# Fitting a minibinder to a Dabb family protein

How does a small helical protein grip a surface where aliphatic side chains lie among glutamates and arginines? It has to cover the nonpolar atoms without leaving charged groups cut off from both water and partners. That is the problem this site on a Dabb family protein from Micrococcales poses for an 83-residue minibinder.

Target sequence: MSAGALIRAPIDRRVQDRRVTEPTPPERPVVHVVLTRWKPDAPADALESMRARTRRFPVTVPGVLGVVEGPSSSPEGLEAGYTWALVVTFRDARARDAYLTHPAHLPVAEVIGEFAERLVVFDLDG

Starting binder: SEAEKKRLFKLAAKLVREGVAYLRAKLEREAKEAGSEEALAEVRYYGPSREMVLAFRREEASKLGGGEAYDYVIRQAEMLIII

Backbone model:
Amino acid sequence: MSAGALIRAPIDRRVQDRRVTEPTPPERPVVHVVLTRWKPDAPADALESMRARTRRFPVTVPGVLGVVEGPSSSPEGLEAGYTWALVVTFRDARARDAYLTHPAHLPVAEVIGEFAERLVVFDLDG
Amino acid sequence: SEAEKKRLFKLAAKLVREGVAYLRAKLEREAKEAGSEEALAEVRYYGPSREMVLAFRREEASKLGGGEAYDYVIRQAEMLIII
């Protein structure tokens, strides 16, 4: 059976009881991307503690589906001077918005804000 | 100066942390007083909006007398909740 013969959209449980009159759009995941270039004096232990906190986001922050963080492994050398990336995937935009004020996020944002000399934040729908 | 920017950044971080903690507690208490389990779950899952956090702490930042220091603190607070 080909994949094109069976198309199923996820059913949002919160809206299943009202399917009679209005279809509900599927949830759209959000991918939140942060790139940094660190100040020369950024303390290695502060950065490592912050990185460890990000890896725990799936268990500490509601709606986080996954986290990938680390240096570039690209062979192309086109990082434009950025040396670290944090990629957080959220269930939907509302989960991403809640993360930005969540207590588990704030210590991470503080390290980035204090020690990034260059910073990019880039979000996209999955 | 770099030293002053570091001090003002730390102030912005403190204002955001304290504002989030206060607003989560306030919203949670209000949901409990209203007897709304749905509102309580919403507060616990989502917390305060970024707009609420920024608005709540503008008074503390205004003690800087406006101008460049105030603007810097507000921009740092905004940045801290978009990273």

All structures and binding outcomes here are computed, not measured. Each mutant is built on and compared with the current lead, initially the starting binder. Residues belong to the binder unless marked as the target's.

## Helix 1 and its neighbours

Q: Is R24W+Y46W predicted to make the binder stickier?

A: No, about equally sticky, so the lead stays. In helix 1, W24 keeps arginine's contact with target P103 and adds target H102. In helix 2, W46 lies against target R94 and A98, as tyrosine does, and adds target A95. The wider coverage brings no evident benefit.

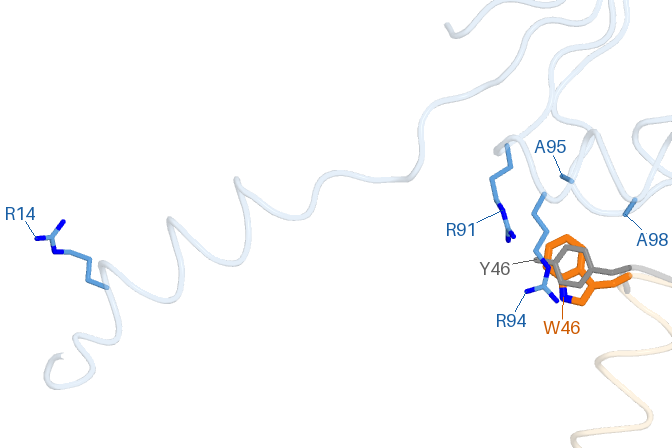
Y46W near target R94, A95 and A98, with the old side chain gray, the new one orange and target residues blue. Here and below, any dashes link polar atoms that lie close in one sampled model; the text counts only contacts that most of the models share.

Q: Does F9G enhance predicted binding?

A: No, it greatly reduces it. F9 in helix 1 rests against target E110, G113 and E114, whereas glycine holds none of them. R17 also loses its packing against target E110, and V20 against target T101. The ring probably anchors this helix by covering the space beside the target's glycine, and G9 may also destabilize the helix.

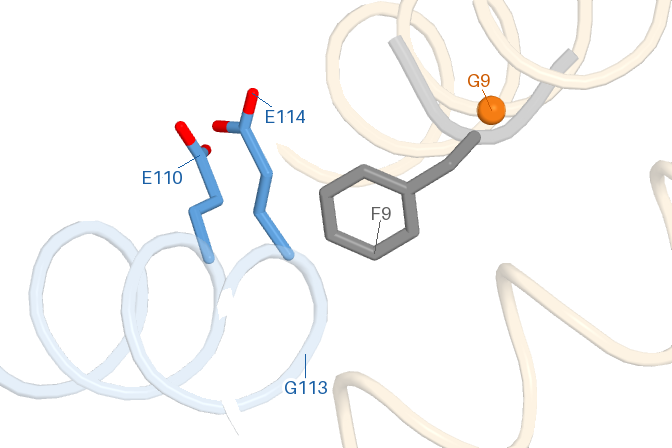
F9G beside target E110, G113 and E114.

Q: Is V20T predicted to be at least as good as the current lead?

A: Yes, it matches the lead, without replacing it. V20 in helix 1 meets target T101 and L106, while the similarly shaped but more polar threonine keeps only the former. The binder repositions and brings R17 and L80 against target L106, which may compensate.

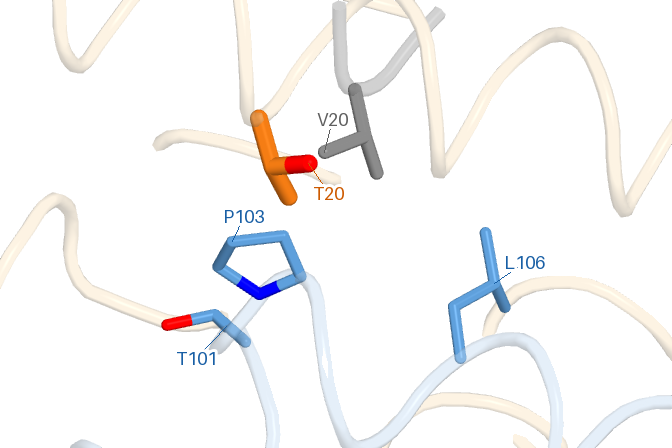
V20T beside target T101, P103 and L106.

Q: Does F9M+A13V make the modelled binder stickier?

A: No, less sticky. M9 keeps only target G113 among the ring's partners, while V13 adds target L106 to alanine's contact with target E110. K10 replaces R17 in the salt bridge to that glutamate. Losing the flat ring is a plausible cause, but neither mutation is isolated.

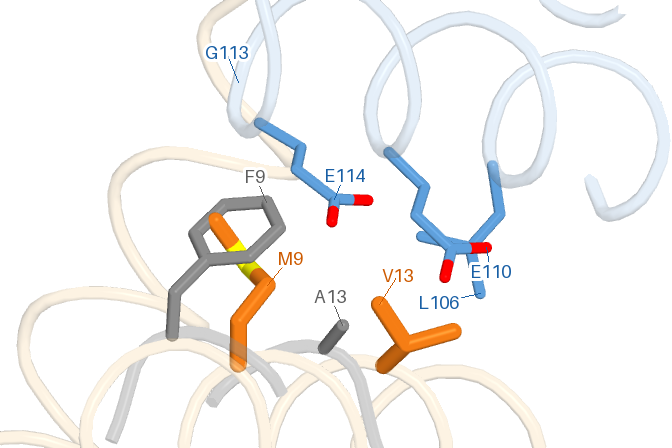
F9M+A13V near target L106, E110, G113 and E114.

## Helix 3 and the C-terminal end

Q: Is R50W+I83M expected to enhance binding?

A: No, it reduces predicted binding. R50 in helix 3 lies along target L100 and T101, which tryptophan merely grazes. At the terminus, M83 retains the backbone hydrogen bond to target H32 and contacts with target A109, I112 and L119, but loses target V34. The binder also moves, and either mutation could be responsible.

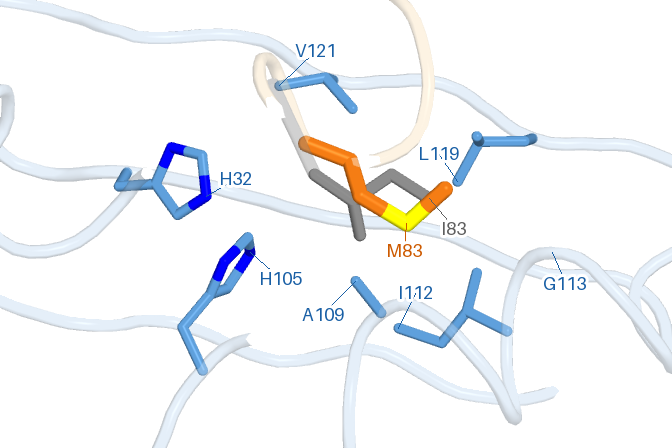
I83M among target H32, A109, I112 and L119.

Q: With the current lead as the bar, does F9N+R50D clear it in the predictions?

A: No, it falls short. Small, polar N9 gives up the ring's hold on target E110, G113 and E114. D50 loses target L100 and only brushes target T101 as the binder resettles. This again fits a need for an aromatic surface at position 9, although R50D may share the blame.

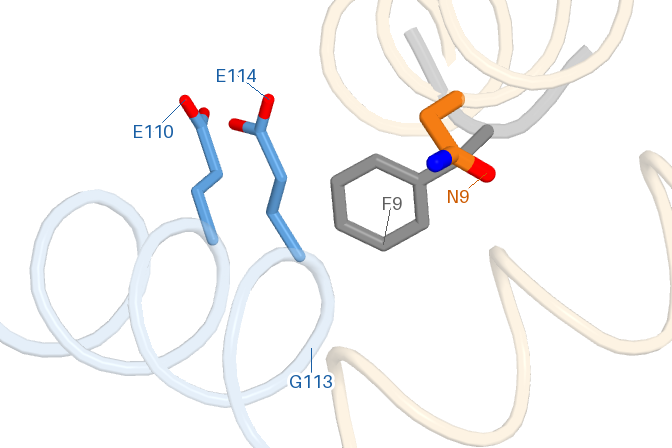
F9N beside target E110, G113 and E114.

Q: Is the binder predicted to be stickier with I81L?

A: Yes, far stickier, and this mutant becomes the current lead. Both isomers touch target T101 from helix 4, but the binder changes position: R50 and V53 leave target T101, and I83 leaves target V34. These contacts do not explain the gain. Leucine branches farther from the backbone, which may suit the helix and allow better seating.

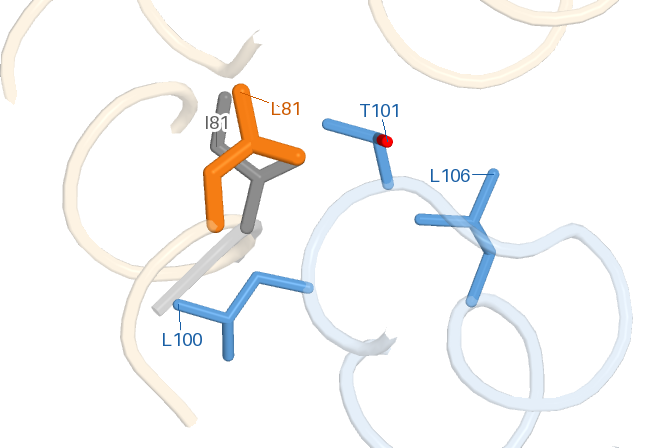
I81L near target L100, T101 and L106.

## The loops and adjoining helices

Q: Does V16M+P48I enhance computed binding?

A: No, it reduces it sharply. V16 in helix 1 sits against target L106, which methionine scarcely reaches, and V20 loses target T101. In the loop, I48 keeps proline's backbone hydrogen bond to that threonine. Poorer packing at 16 or lost rigidity at 48 could account for the drop.

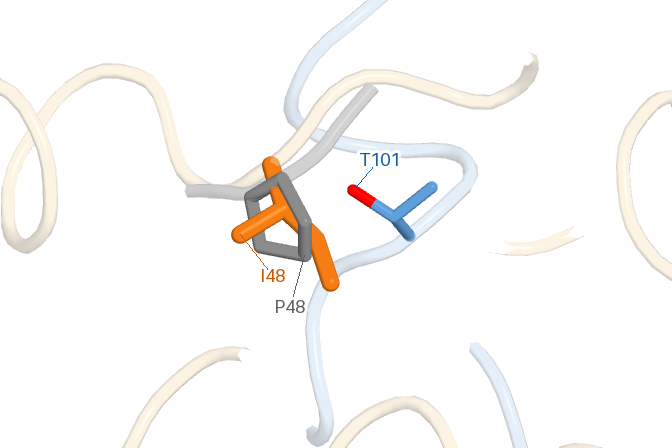
P48I beside target T101.

Q: Is Y45E+I82S expected to measure up to the current lead?

A: Yes, it surpasses it, and both mutations join I81L in the lead. In helix 2, E45 keeps tyrosine's contact with target P62 and turns a hydrogen bond to target R91 into a salt bridge. In helix 4, I82 leans on target V121, whereas serine only skims target H32, L100 and V121. Y46 gains a hydrogen bond to target R91, and I83 regains target V34. Charge pairing or a freer terminus may help, but the credit cannot be divided.

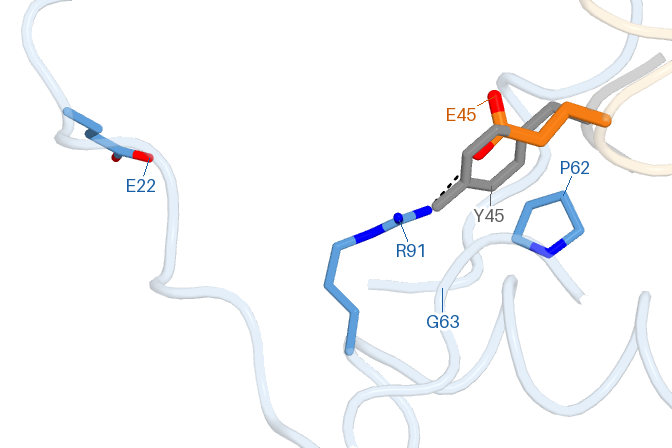
Y45E near target P62 and R91.

Q: Does R57V+G65V give a stickier binder in the predictions?

A: Yes, stickier, and both are carried forward. Neither position 57 in helix 3 nor loop position 65 keeps hold of the target, before or after. Elsewhere, V20 gains target P103, V53 regains target T101, and the I83 backbone hydrogen-bonds to target Y99. The effect is presumably indirect, perhaps through the binder's own fold.

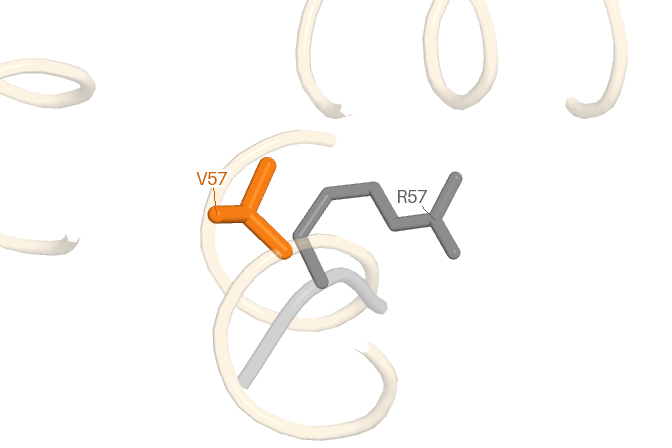
R57V, with no target residue close enough to draw.

## The polar flanks of helices 1 and 2

Q: Does E38A+E42A enhance modelled binding?

A: No, it is essentially unaltered, and the lead stays. Position 38 in helix 2 has no lasting target partner either way. A42 gives up glutamate's packing and salt bridge with target R94, suggesting that this pair contributes little, as is common for charges exposed to water.

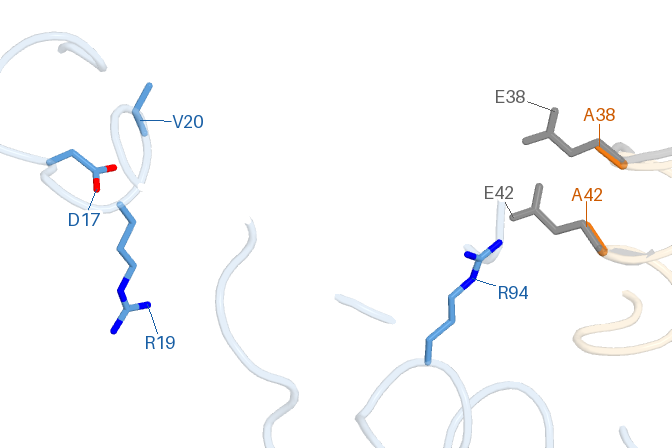
E38A+E42A near target D17, R19, V20 and R94.

Q: Does Y46M meet the predicted standard of the current lead?

A: Yes, it draws level but is not adopted. Methionine preserves the packing against target R94 and A98 but loses the hydrogen bond to target R91. E45 leaves target P62 and gains a salt bridge to target R94. A ring appears unnecessary here.

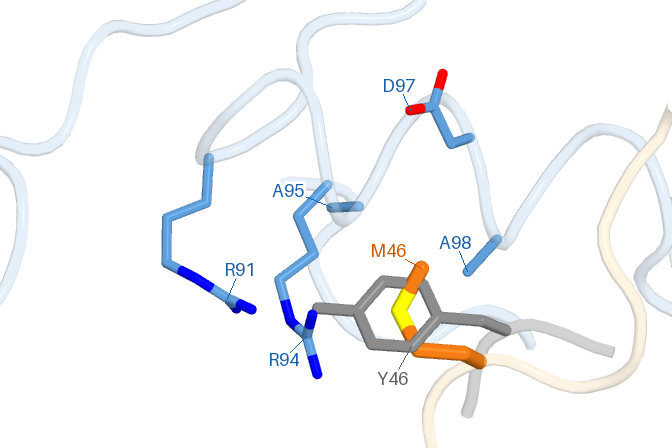
Y46M beside target R91, R94 and A98.

Q: Is R17Q expected to make the binder stickier?

A: No, about as sticky, leaving the lead unchanged. R17 in helix 1 lies against target E110 and forms a salt bridge with it, while neutral glutamine only grazes target L106. L80 loses target E110 too. This charge pair also seems dispensable.

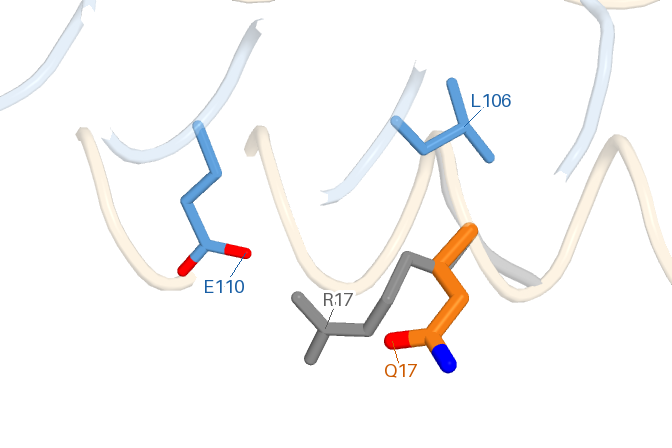
R17Q near target L106 and E110.

Q: Is binding predicted to improve with R24M?

A: No, it hardly changes, and the lead stands. R24 touches target P103, whereas methionine finds no regular partner. With tryptophan also tolerated in a double mutant, this position probably bears little load.

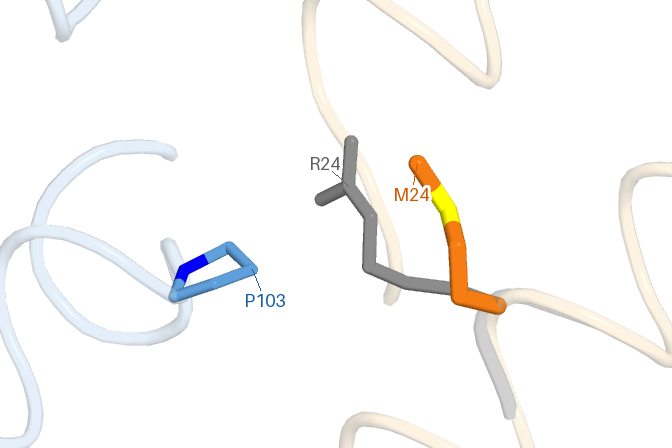
R24M beside target P103.

Q: Is E42A alone predicted to do at least as well as the current lead?

A: Yes, it matches the lead, which is retained. Alanine again drops the contact and salt bridge with target R94. Since E38 is intact, the earlier tie is unlikely to reflect E38A masking a penalty.

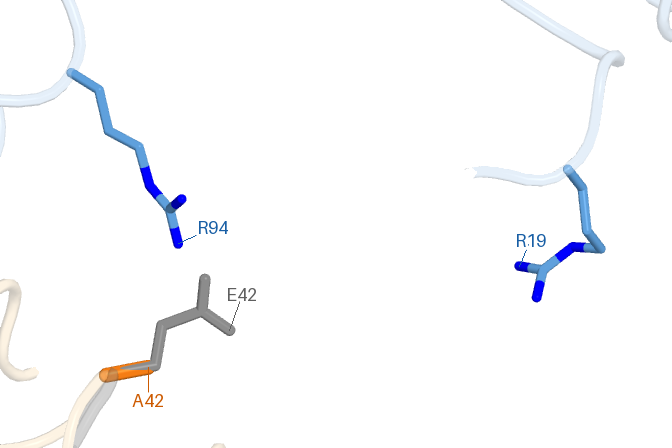
E42A near target R19 and R94.

Q: Does E42Y make the computed binder any stickier?

A: No, about equally sticky, so it is not kept. Tyrosine abandons target R94 for target G4 and L6, near the target's N-terminus. Trading a charge pair for nonpolar contact yields no clear advantage.

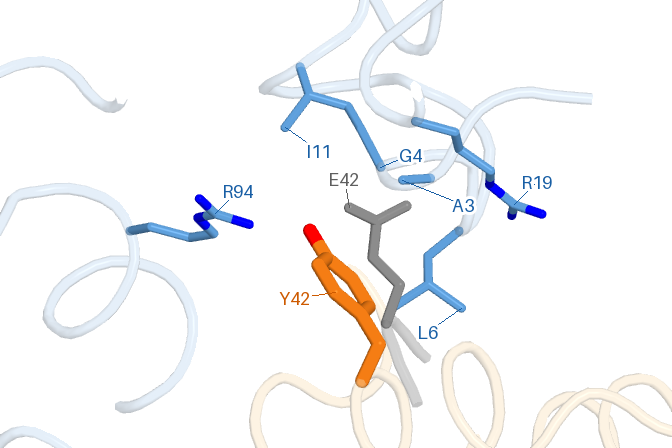
E42Y with target G4, L6 and R94.

Q: Does E45F+Y46Q enhance predicted binding?

A: No, it stays much the same, and the lead holds. F45 loses the salt bridge to target R91, keeps target P62 and adds target R94 and A95. Q46 exchanges tyrosine's contacts for hydrogen bonds to target R94, including its backbone. Swapping the aromatic and polar roles may cover this patch equally well.

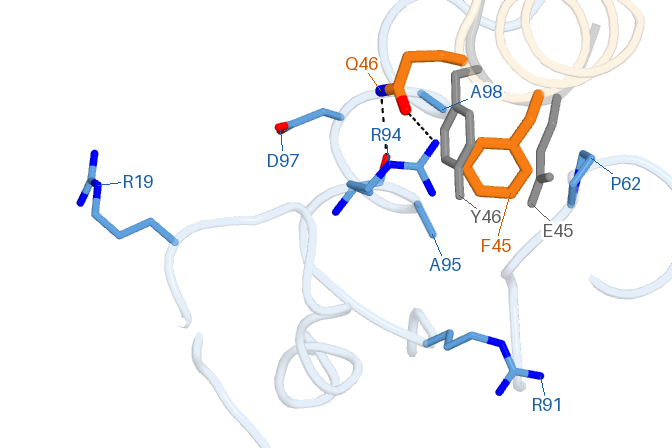
E45F+Y46Q near target P62, R91, R94 and A95.

## The whole interface

The best design carries Y45E+R57V+G65V+I81L+I82S and is predicted to bind far better than the start, with a confidently modelled interface.

Final sequence: SEAEKKRLFKLAAKLVREGVAYLRAKLEREAKEAGSEEALAEVREYGPSREMVLAFVREEASKLVGGEAYDYVIRQAEMLLSI

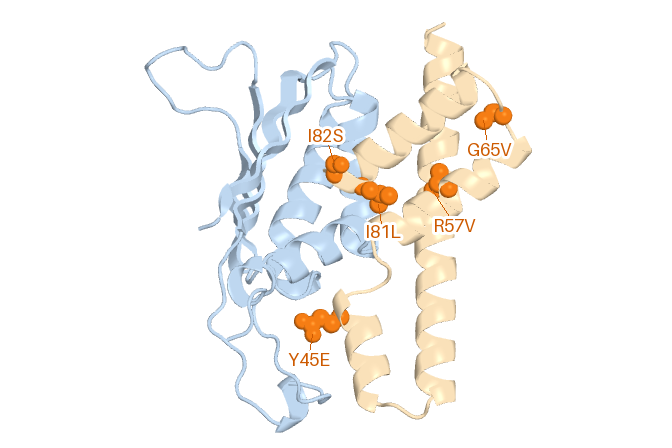
The final complex, with the target pale blue, the binder pale orange and side chains that differ from the start as orange spheres.

The predictions favor well-fitted nonpolar contacts, most clearly aromatic F9 over target G113 and leucine at 81 beside target T101. M79, L80 and I83 cover the region around target A109, I112 and L119, while backbone hydrogen bonds link P48 and I83 to the target. Y45E+I82S and R57V+G65V are favored as pairs, with no single member shown to be responsible.

Positions 17, 24, 42, 45 and 46 accept varied side chains, and the salt bridges they make appear replaceable. The predictions argue against removing the ring at 9 and against V16M+P48I or R50W+I83M, so the cautious choice keeps compact V16, rigid P48, long polar R50 and branched I83.